Researcher: A tyrosine sits on a strand of this site, with helices and loops around it. The target is the NAD binding domain protein of 3-hydroxyacyl-CoA dehydrogenase from Trichostrongylidae, and the binder is a 67-residue minibinder.

Target: MRQLTLCADVPSAVCNAVYIIEAVVEKKEVKEAIFTEAQNHCPPNALLITNTSSIRLVDLLPSMRDHARFAGLHFFNPVPVMKLVEVVSTPETSNETHQKLVDFCKSLGKQPVSCKVC

Starting binder: MKVEIKIRHGDDYEVVRIDDDDDDDDEFASMLLYFLQMIEKEPDASLIMKMEKGDLKVVIIGTGEIQ

Backbone model:
């Protein structure tokens, strides 16, 4: 029998999504599987976002079709009350993607700070 | 505002739906942020939250464990 079976509803969930936030277990292969499935069904202009705290975003890039639309959002506990959120960019994250995430975080009542990682 | 949350534990699964005509921005943000916090507390479940407010469509995919 398998390992953990990921939710089979990813296709229907993401088919009209504008923001797709991945917050699965901190295992690279699981995250890659989720992003691969989501990308097969999401609109081409959707932003793909990881909430990882332990995996380098650049190590996830090989699973991305569009590196310019991939970034990270790192929230701090307790998430509803902590104003700080990191908007994490790779060298390939576009300025447009970055700005959209900054604006999105502000709309949630957060104080976004920009971080660049390799 | 429409919210759909799908929760799966092994073969068991439930769906929670909220269809609230109130488009208050603070309510949308509170629900999204609260859900992000809850994902960390449910490591054994697969969780998907789909939130829609006008043209803003957010999907959060939370984890179950890999065994």
């Amino acid at each position: 029998m398998r390992q953990l079976t990921l939710c089979a509803d990813v296709p229907s969930a993401v088919c009209n999504a504008v923001y797709i936030i991945e917050a699965v277990v901190e295992k690279k292969e699981v995250k890659e599987a989720i992003f691969t499935e989501a990308q097969n069904h999401c609109p081409p202009n959707a932003l793909l976002i990881t909430n990882t705290s332990s995996i380098r975003l650049v190590d996830l890039l090989p699973s991305m079709r569009d590196h310019a639309r991939f970034a990270g959002l790192h929230f701090f506990n307790p998430v509803p009350v902590m104003k700080l959120v990191e908007v994490v960019s790779t060298p390939e994250t576009s300025n447009e993607t970055h700005q959209k995430l900054v604006d999105f975080c502000k709309s949630l009542g957060k104080q976004p700070v920009s971080c660049k990682v390799c | 505002m429409k919210v759909e949350i799908k929760i799966r534990h092994g073969d068991d699964y439930e769906v929670v739906r909220i269809d609230d005509d109130d488009d208050d921005d603070d309510e949308f943000a509170s629900m999204l942020l609260y859900f992000l916090q809850m994902i960390e507390k449910e490591p054994d479940a697969s969780l998907i939250m789909k939130m829609e407010k006008g043209d803003l469509k957010v999907v959060i995919i939370g984890t179950g464990e890999i065994q």

How do they meet?

Modeller: All structures and binding effects here are computed predictions, and none is measured. The tyrosine is target Y19. The binder's fourth strand pairs with it and with target I21 and A23 through backbone hydrogen bonds. The binder's helix rests against target F75, V79, P80 and L108, and its third strand against target D9, V10 and A13. Each trial is compared with the parent, the best design so far.

Researcher: What does the first trial, D20S/K53M/I60V/T63R, do to the binder?

Modeller: It is predicted to diminish binding sharply, and no reliable docked arrangement emerges. In the parent, binder I60 touches target I21 and binder T63 touches target V24, while the other edited positions have no lasting contact. Shortening the isoleucine or bringing in a bulky charge may disturb the paired strand, but the edits cannot be separated.

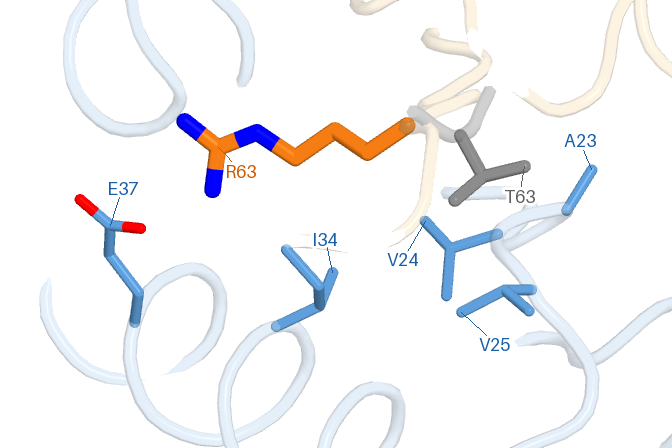
T63R near target A23, V24, V25, I34 and E37, with the old side chain gray, the new one orange and target residues blue. Dashes in these pictures mark polar contacts in a single prediction; the text counts only contacts that most of the models share.

Researcher: And T63I/I66M?

Modeller: Expect a much weaker binder. Isoleucine still meets target V24, but methionine in the binder's tail gives up the contact with target Q3. The binder shifts, and its K6 loses a salt bridge to target D9. New backbone bonds to target R2 and C7 apparently do not compensate.

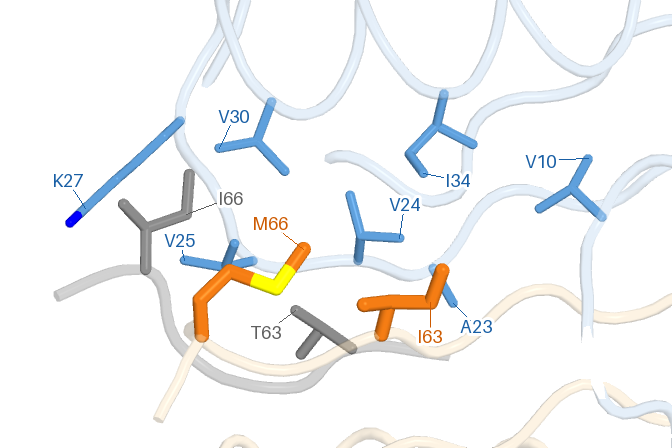
T63I/I66M with target V10, A23, V24, V25, K27, V30 and I34.

Researcher: What about L33F alone, in the helix?

Modeller: It is predicted to diminish binding greatly. The ring keeps leucine's contacts with target F75, V79, P80 and K110 and adds L108. However, the binder moves, pulling its I60 off target I21 and its T63 off target V24, and breaking the salt bridge to target D9. The extra bulk may be hard to accommodate in this parent.

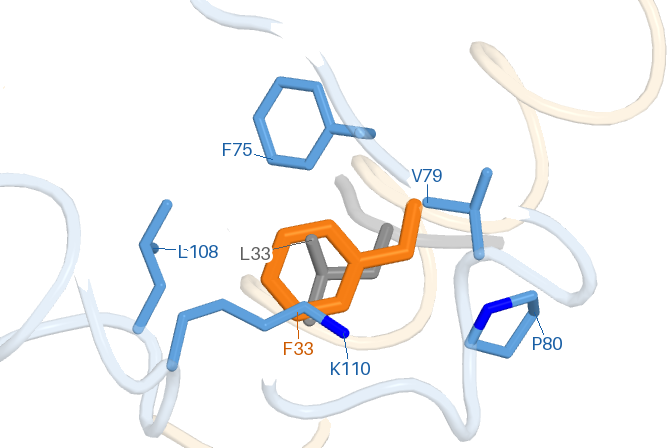
L33F with target F75, V79, P80, L108 and K110.

Researcher: How does L33F/S46E/K50T/T63Q fare?

Modeller: This is expected to be a stronger binder, and it becomes the parent. Binder F33 trades target F75 for L108. On the third strand, glutamate lies against target L6, which serine only grazed, and threonine keeps lysine's contact with target A13. Binder Q63 extends past target V24 to V25. Since L33F alone fared badly, its companions seem to matter, though none can be singled out.

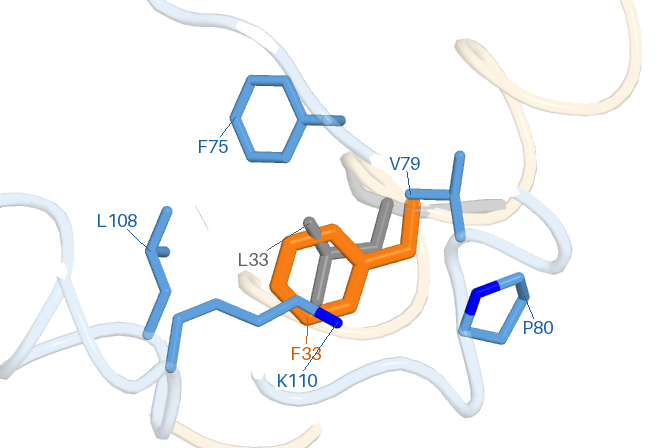
L33F with target F75, V79, P80, L108 and K110.

Researcher: What follows from A29E/E46V?

Modeller: A far weaker binder is expected. Binder position 29 still touches target L108, but now puts a charge beside that hydrophobic side chain. The shorter valine at 46 leaves target L6 and only brushes C7, while binder R8, I48 and Q63 also lose contacts. Either edit could be responsible.

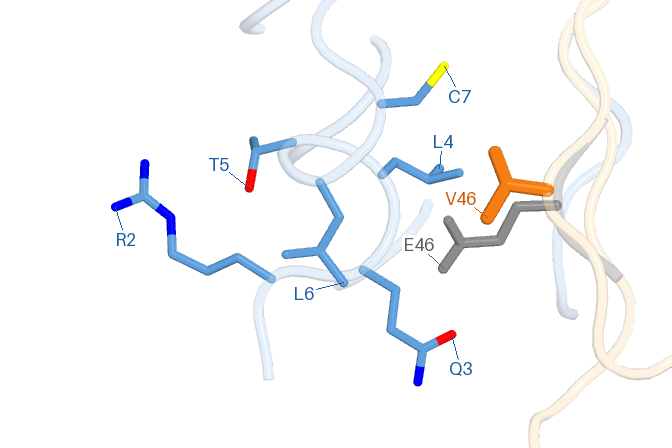
E46V with target R2, Q3, L4, T5, L6 and C7.

Researcher: What happens with Q37E?

Modeller: It is predicted to boost binding and is carried forward. This helix position rests on target P80 as either amide or acid, and binder L32 slips away from target L108. No new salt bridge appears, so the contacts leave the gain unexplained.

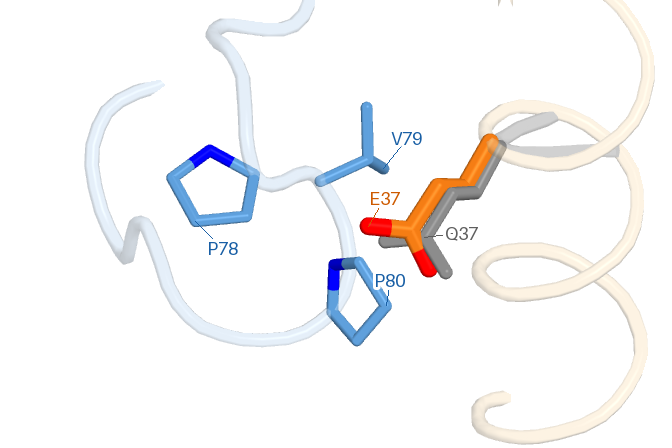
Q37E with target P78, V79 and P80.

Researcher: And D11S/K57R?

Modeller: The pair is predicted to diminish binding substantially. Binder loop position 11 stays clear of the target. On the fourth strand, arginine keeps lysine's contacts with target N16 and A17 and its backbone bonds to V18 and Y19. The losses lie elsewhere, including hydrogen bonds from binder E46 and Q63 to the backbone of target L6 and V25, so the effect may be indirect.

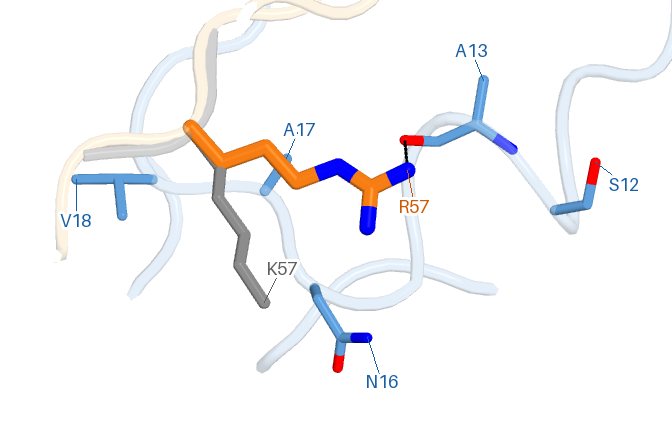
K57R with target S12, A13, N16, A17 and V18.

Researcher: What does L32F do?

Modeller: Predicted binding is essentially unchanged, so the parent stays. Leucine at this helix position only skims target F104 and L108, whereas the ring settles against both, plus I21 and F75. Binder L36 meanwhile loses target V79. The hydrophobic patch seems to have room for a ring without rewarding it.

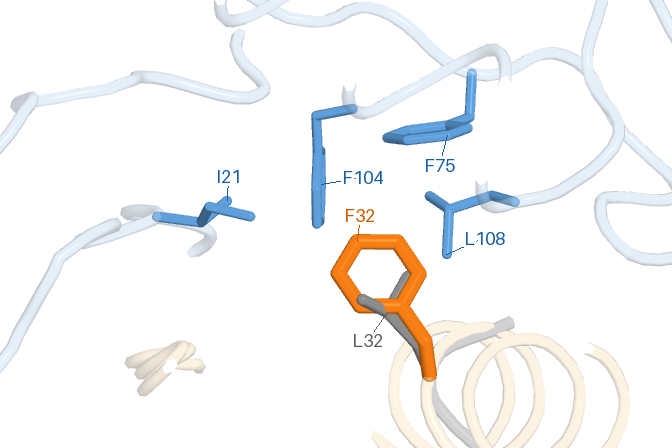
L32F with target I21, F75, F104 and L108.

Researcher: How about D44G/K57R?

Modeller: That is expected to be a weaker binder. Binder loop position 44 makes no lasting contact either way, and arginine again matches lysine's contacts. Binder Q63 loses its hydrogen bond to target V25, which may contribute, though the edited positions show no direct cause.

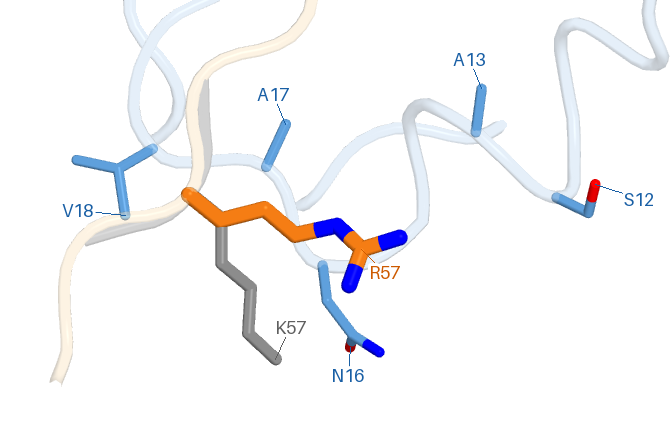
K57R with target S12, A13, N16, A17 and V18.

Researcher: What comes of E65P, in the tail?

Modeller: Proline is predicted to boost binding, and this design becomes the parent. Neither side chain holds on to the target, but neighbouring binder I66 now lies against target V25. Proline restricts the backbone, so it may steady the tail in a useful position.

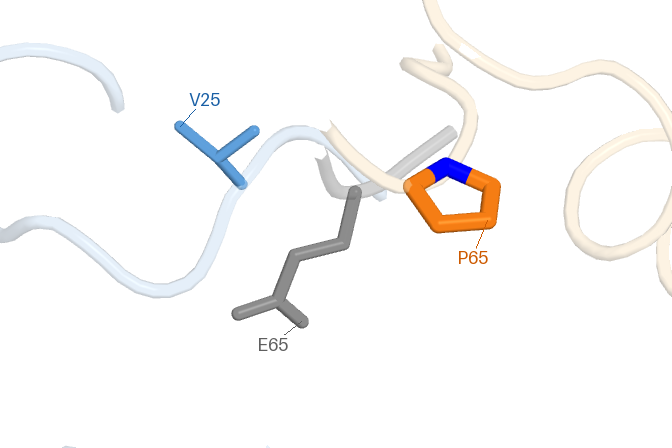
E65P with target V25.

Researcher: And E27L/L32I?

Modeller: A stronger binder is expected, and both edits are kept. Binder I32 sits against target L108, which leucine hardly reached, while position 27 remains out of contact. A better hydrophobic fit is plausible, but L32F added contact without benefit, so removing the charge at 27 or altering the helix itself could matter too.

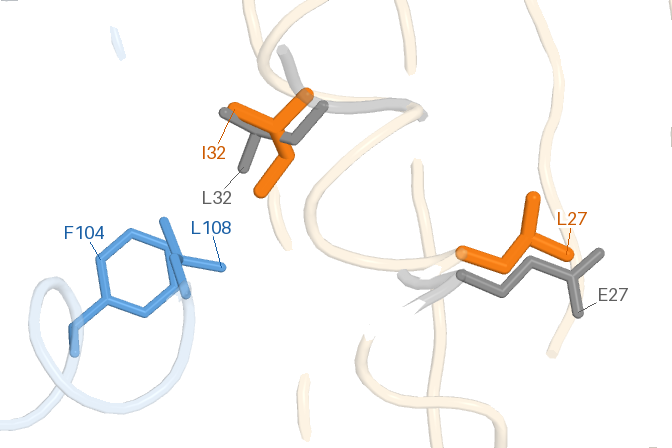
E27L/L32I with target F104 and L108.

Researcher: What about Y34V/L36T?

Modeller: Together they are predicted to diminish binding heavily. Valine loses the tyrosine's contact with target P80, and threonine keeps target V79 but loses F75. Binder F33 and E37 also let go of target V79 and P80, respectively. These smaller side chains probably leave the nonpolar loop surface poorly covered.

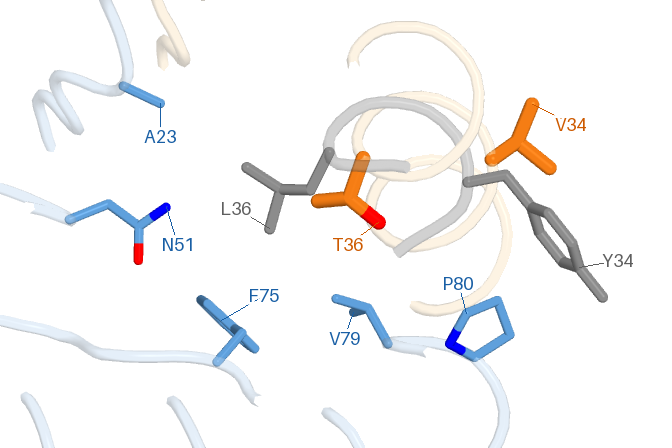
Y34V/L36T with target A23, N51, F75, V79 and P80.

Researcher: How does I66P compare?

Modeller: It is expected to bind about as well as the parent, which stays. Proline only grazes target V25, where isoleucine made firm contact. That contact therefore seems dispensable, and is unlikely to be the whole explanation for E65P.

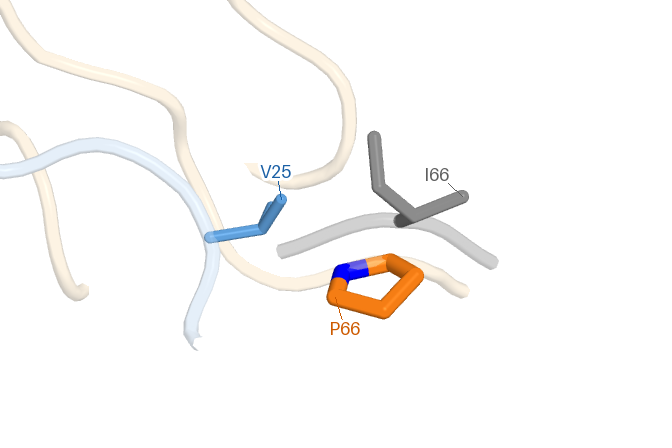
I66P with target V25.

Researcher: What is the effect of E37T/V58A?

Modeller: The result is expected to be a much weaker binder. Threonine scarcely reaches target P80, and binder Y34 loses it too. On the fourth strand, valine lay against target Y19 and F104, while alanine only brushes Y19. Trimming there probably leaves a gap beside the aromatic rings, though either edit may carry the cost.

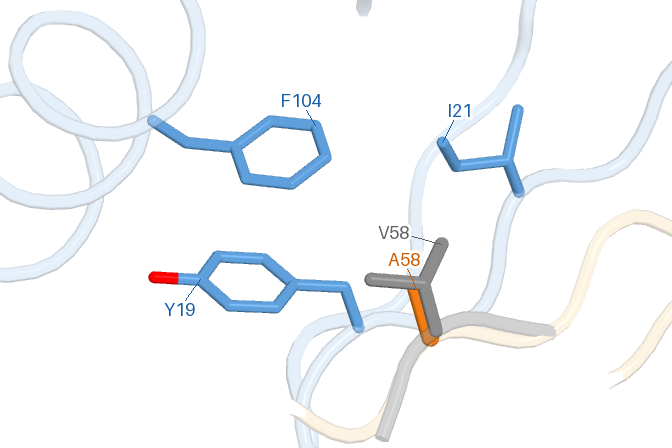
V58A with target Y19, I21 and F104.

Researcher: What does D44G/K57R do on the current parent?

Modeller: This time predicted binding holds level, and the pair is not kept. Binder position 44 remains out of contact, and arginine preserves lysine's interactions. Binder I61 gains target V10 and binder I66 gains target K27. The bond from binder Q63 to target V25 survives, which may explain the milder outcome.

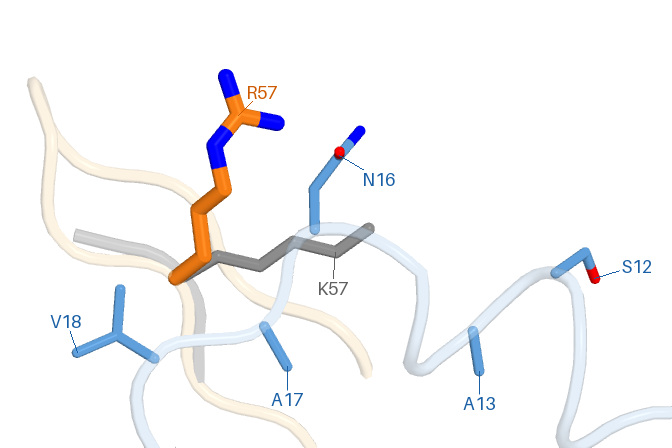
K57R with target S12, A13, N16, A17 and V18.

Researcher: And Y34S/K57R/I60V/Q63R?

Modeller: That set is predicted to diminish binding steeply. Serine gives up target P80, while binder positions 57 and 60 keep their partners. Binder R63 still touches target V24, but loses glutamine's backbone pairing with A23 and both its packing and hydrogen bond at V25. Positions 34 and 63 are the likeliest causes, though neither is isolated.

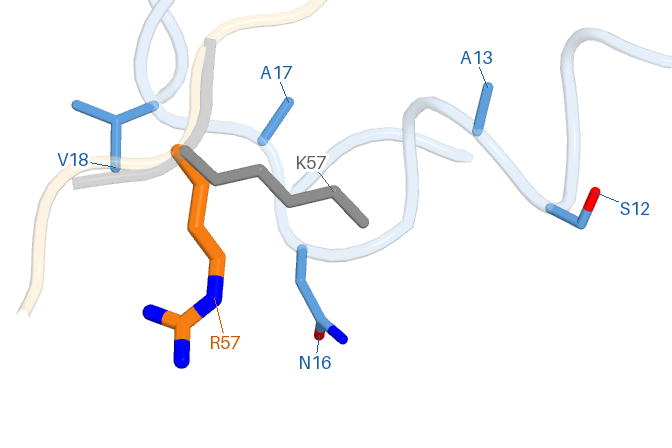
K57R with target S12, A13, N16, A17 and V18.

Researcher: What does K57R do by itself?

Modeller: It is predicted to leave binding much as it is, so lysine stays. Both long, positive side chains lie against target N16 and A17, and the backbone bonds to V18 and Y19 persist. Earlier losses involving this edit probably reflect its companions or the parent.

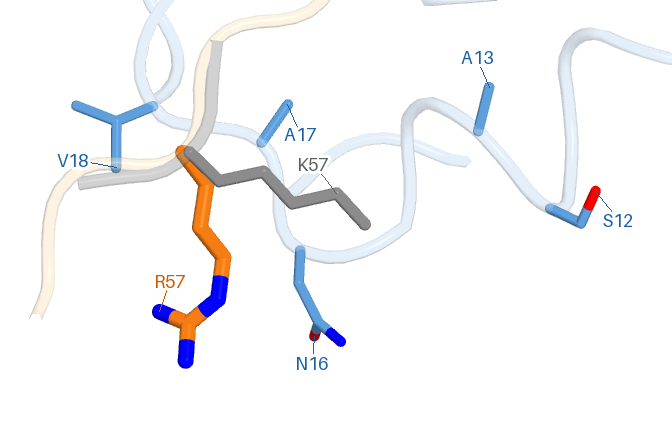
K57R with target S12, A13, N16, A17 and V18.

Researcher: How does F33L/E46D/T50K/Q63K turn out?

Modeller: It is expected to be a far weaker binder, and it sits differently on the target. Binder L33 adds target F75, but the shorter aspartate loses target L6. Binder K50 exchanges target A13 for hydrogen bonds to T5 and N16, and binder K63 loses target A23 and V25. The salt bridge from binder R8 to target D9 also breaks. These positions may work together to set the binder's placement.

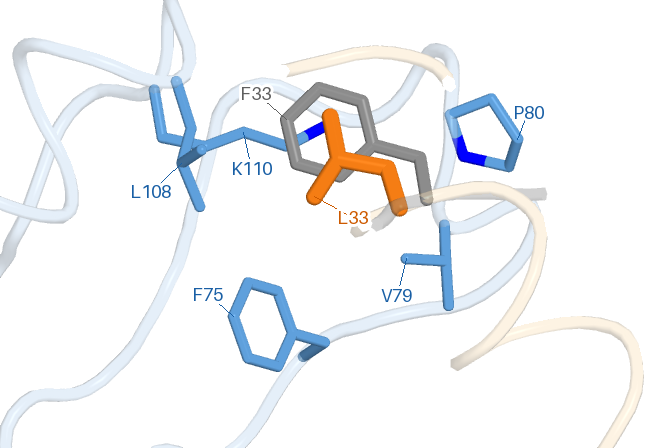
F33L with target F75, V79, P80, L108 and K110.

Researcher: And D44G alone?

Modeller: No real change in binding is predicted, and it is not adopted. Neither aspartate nor glycine in this binder loop makes lasting contact. Binder I66 picks up target K27, without evident benefit.

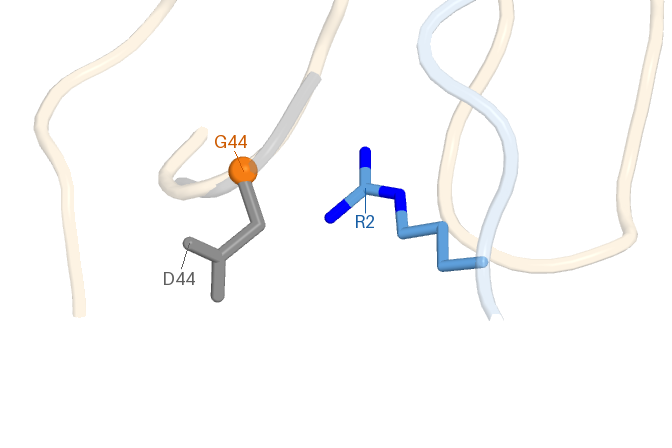
D44G with target R2.

Researcher: Which design is best overall, and what does this target want?

Modeller: The best carries E27L/L32I/L33F/Q37E/S46E/K50T/T63Q/E65P. It is expected to be a much stronger binder than the start, with a confidently modelled interface.

Final binder: MKVEIKIRHGDDYEVVRIDDDDDDDDLFASMIFYFLEMIEKEPDAELIMTMEKGDLKVVIIGQGPIQ

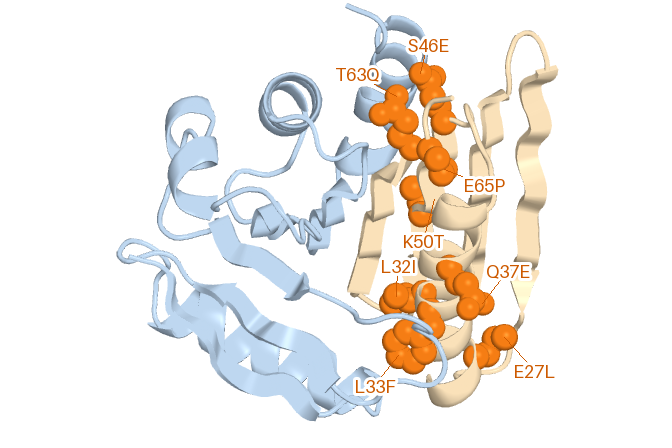
The whole final complex, with the target pale blue, the binder pale orange and side chains that differ from the start as orange spheres.

The predictions favor a binder strand paired along target V18 to A23, with branched hydrophobic residues at binder positions 58 to 61 covering target Y19, F104, I21, V14 and I34. Lysine or arginine serves at binder 57. At binder 63 they favor glutamine, which reaches the backbone of target V25.

On the binder's helix, they favor sizeable hydrophobic side chains at 32, 33, 34 and 36 against target L108, F75, V79 and P80, with alanine at 29 and glutamate at 37. Binder F33 is favored only alongside its accompanying strand edits. Binder E46 and I48 cover target L6, binder R8 pairs with target D9, and proline suits binder 65.

They argue against shrinking binder 34, 36, 46 or 58, or placing a positive charge at 63, although that evidence comes from combined edits. Extra bulk is also worth avoiding when it displaces the binder from the target's strand.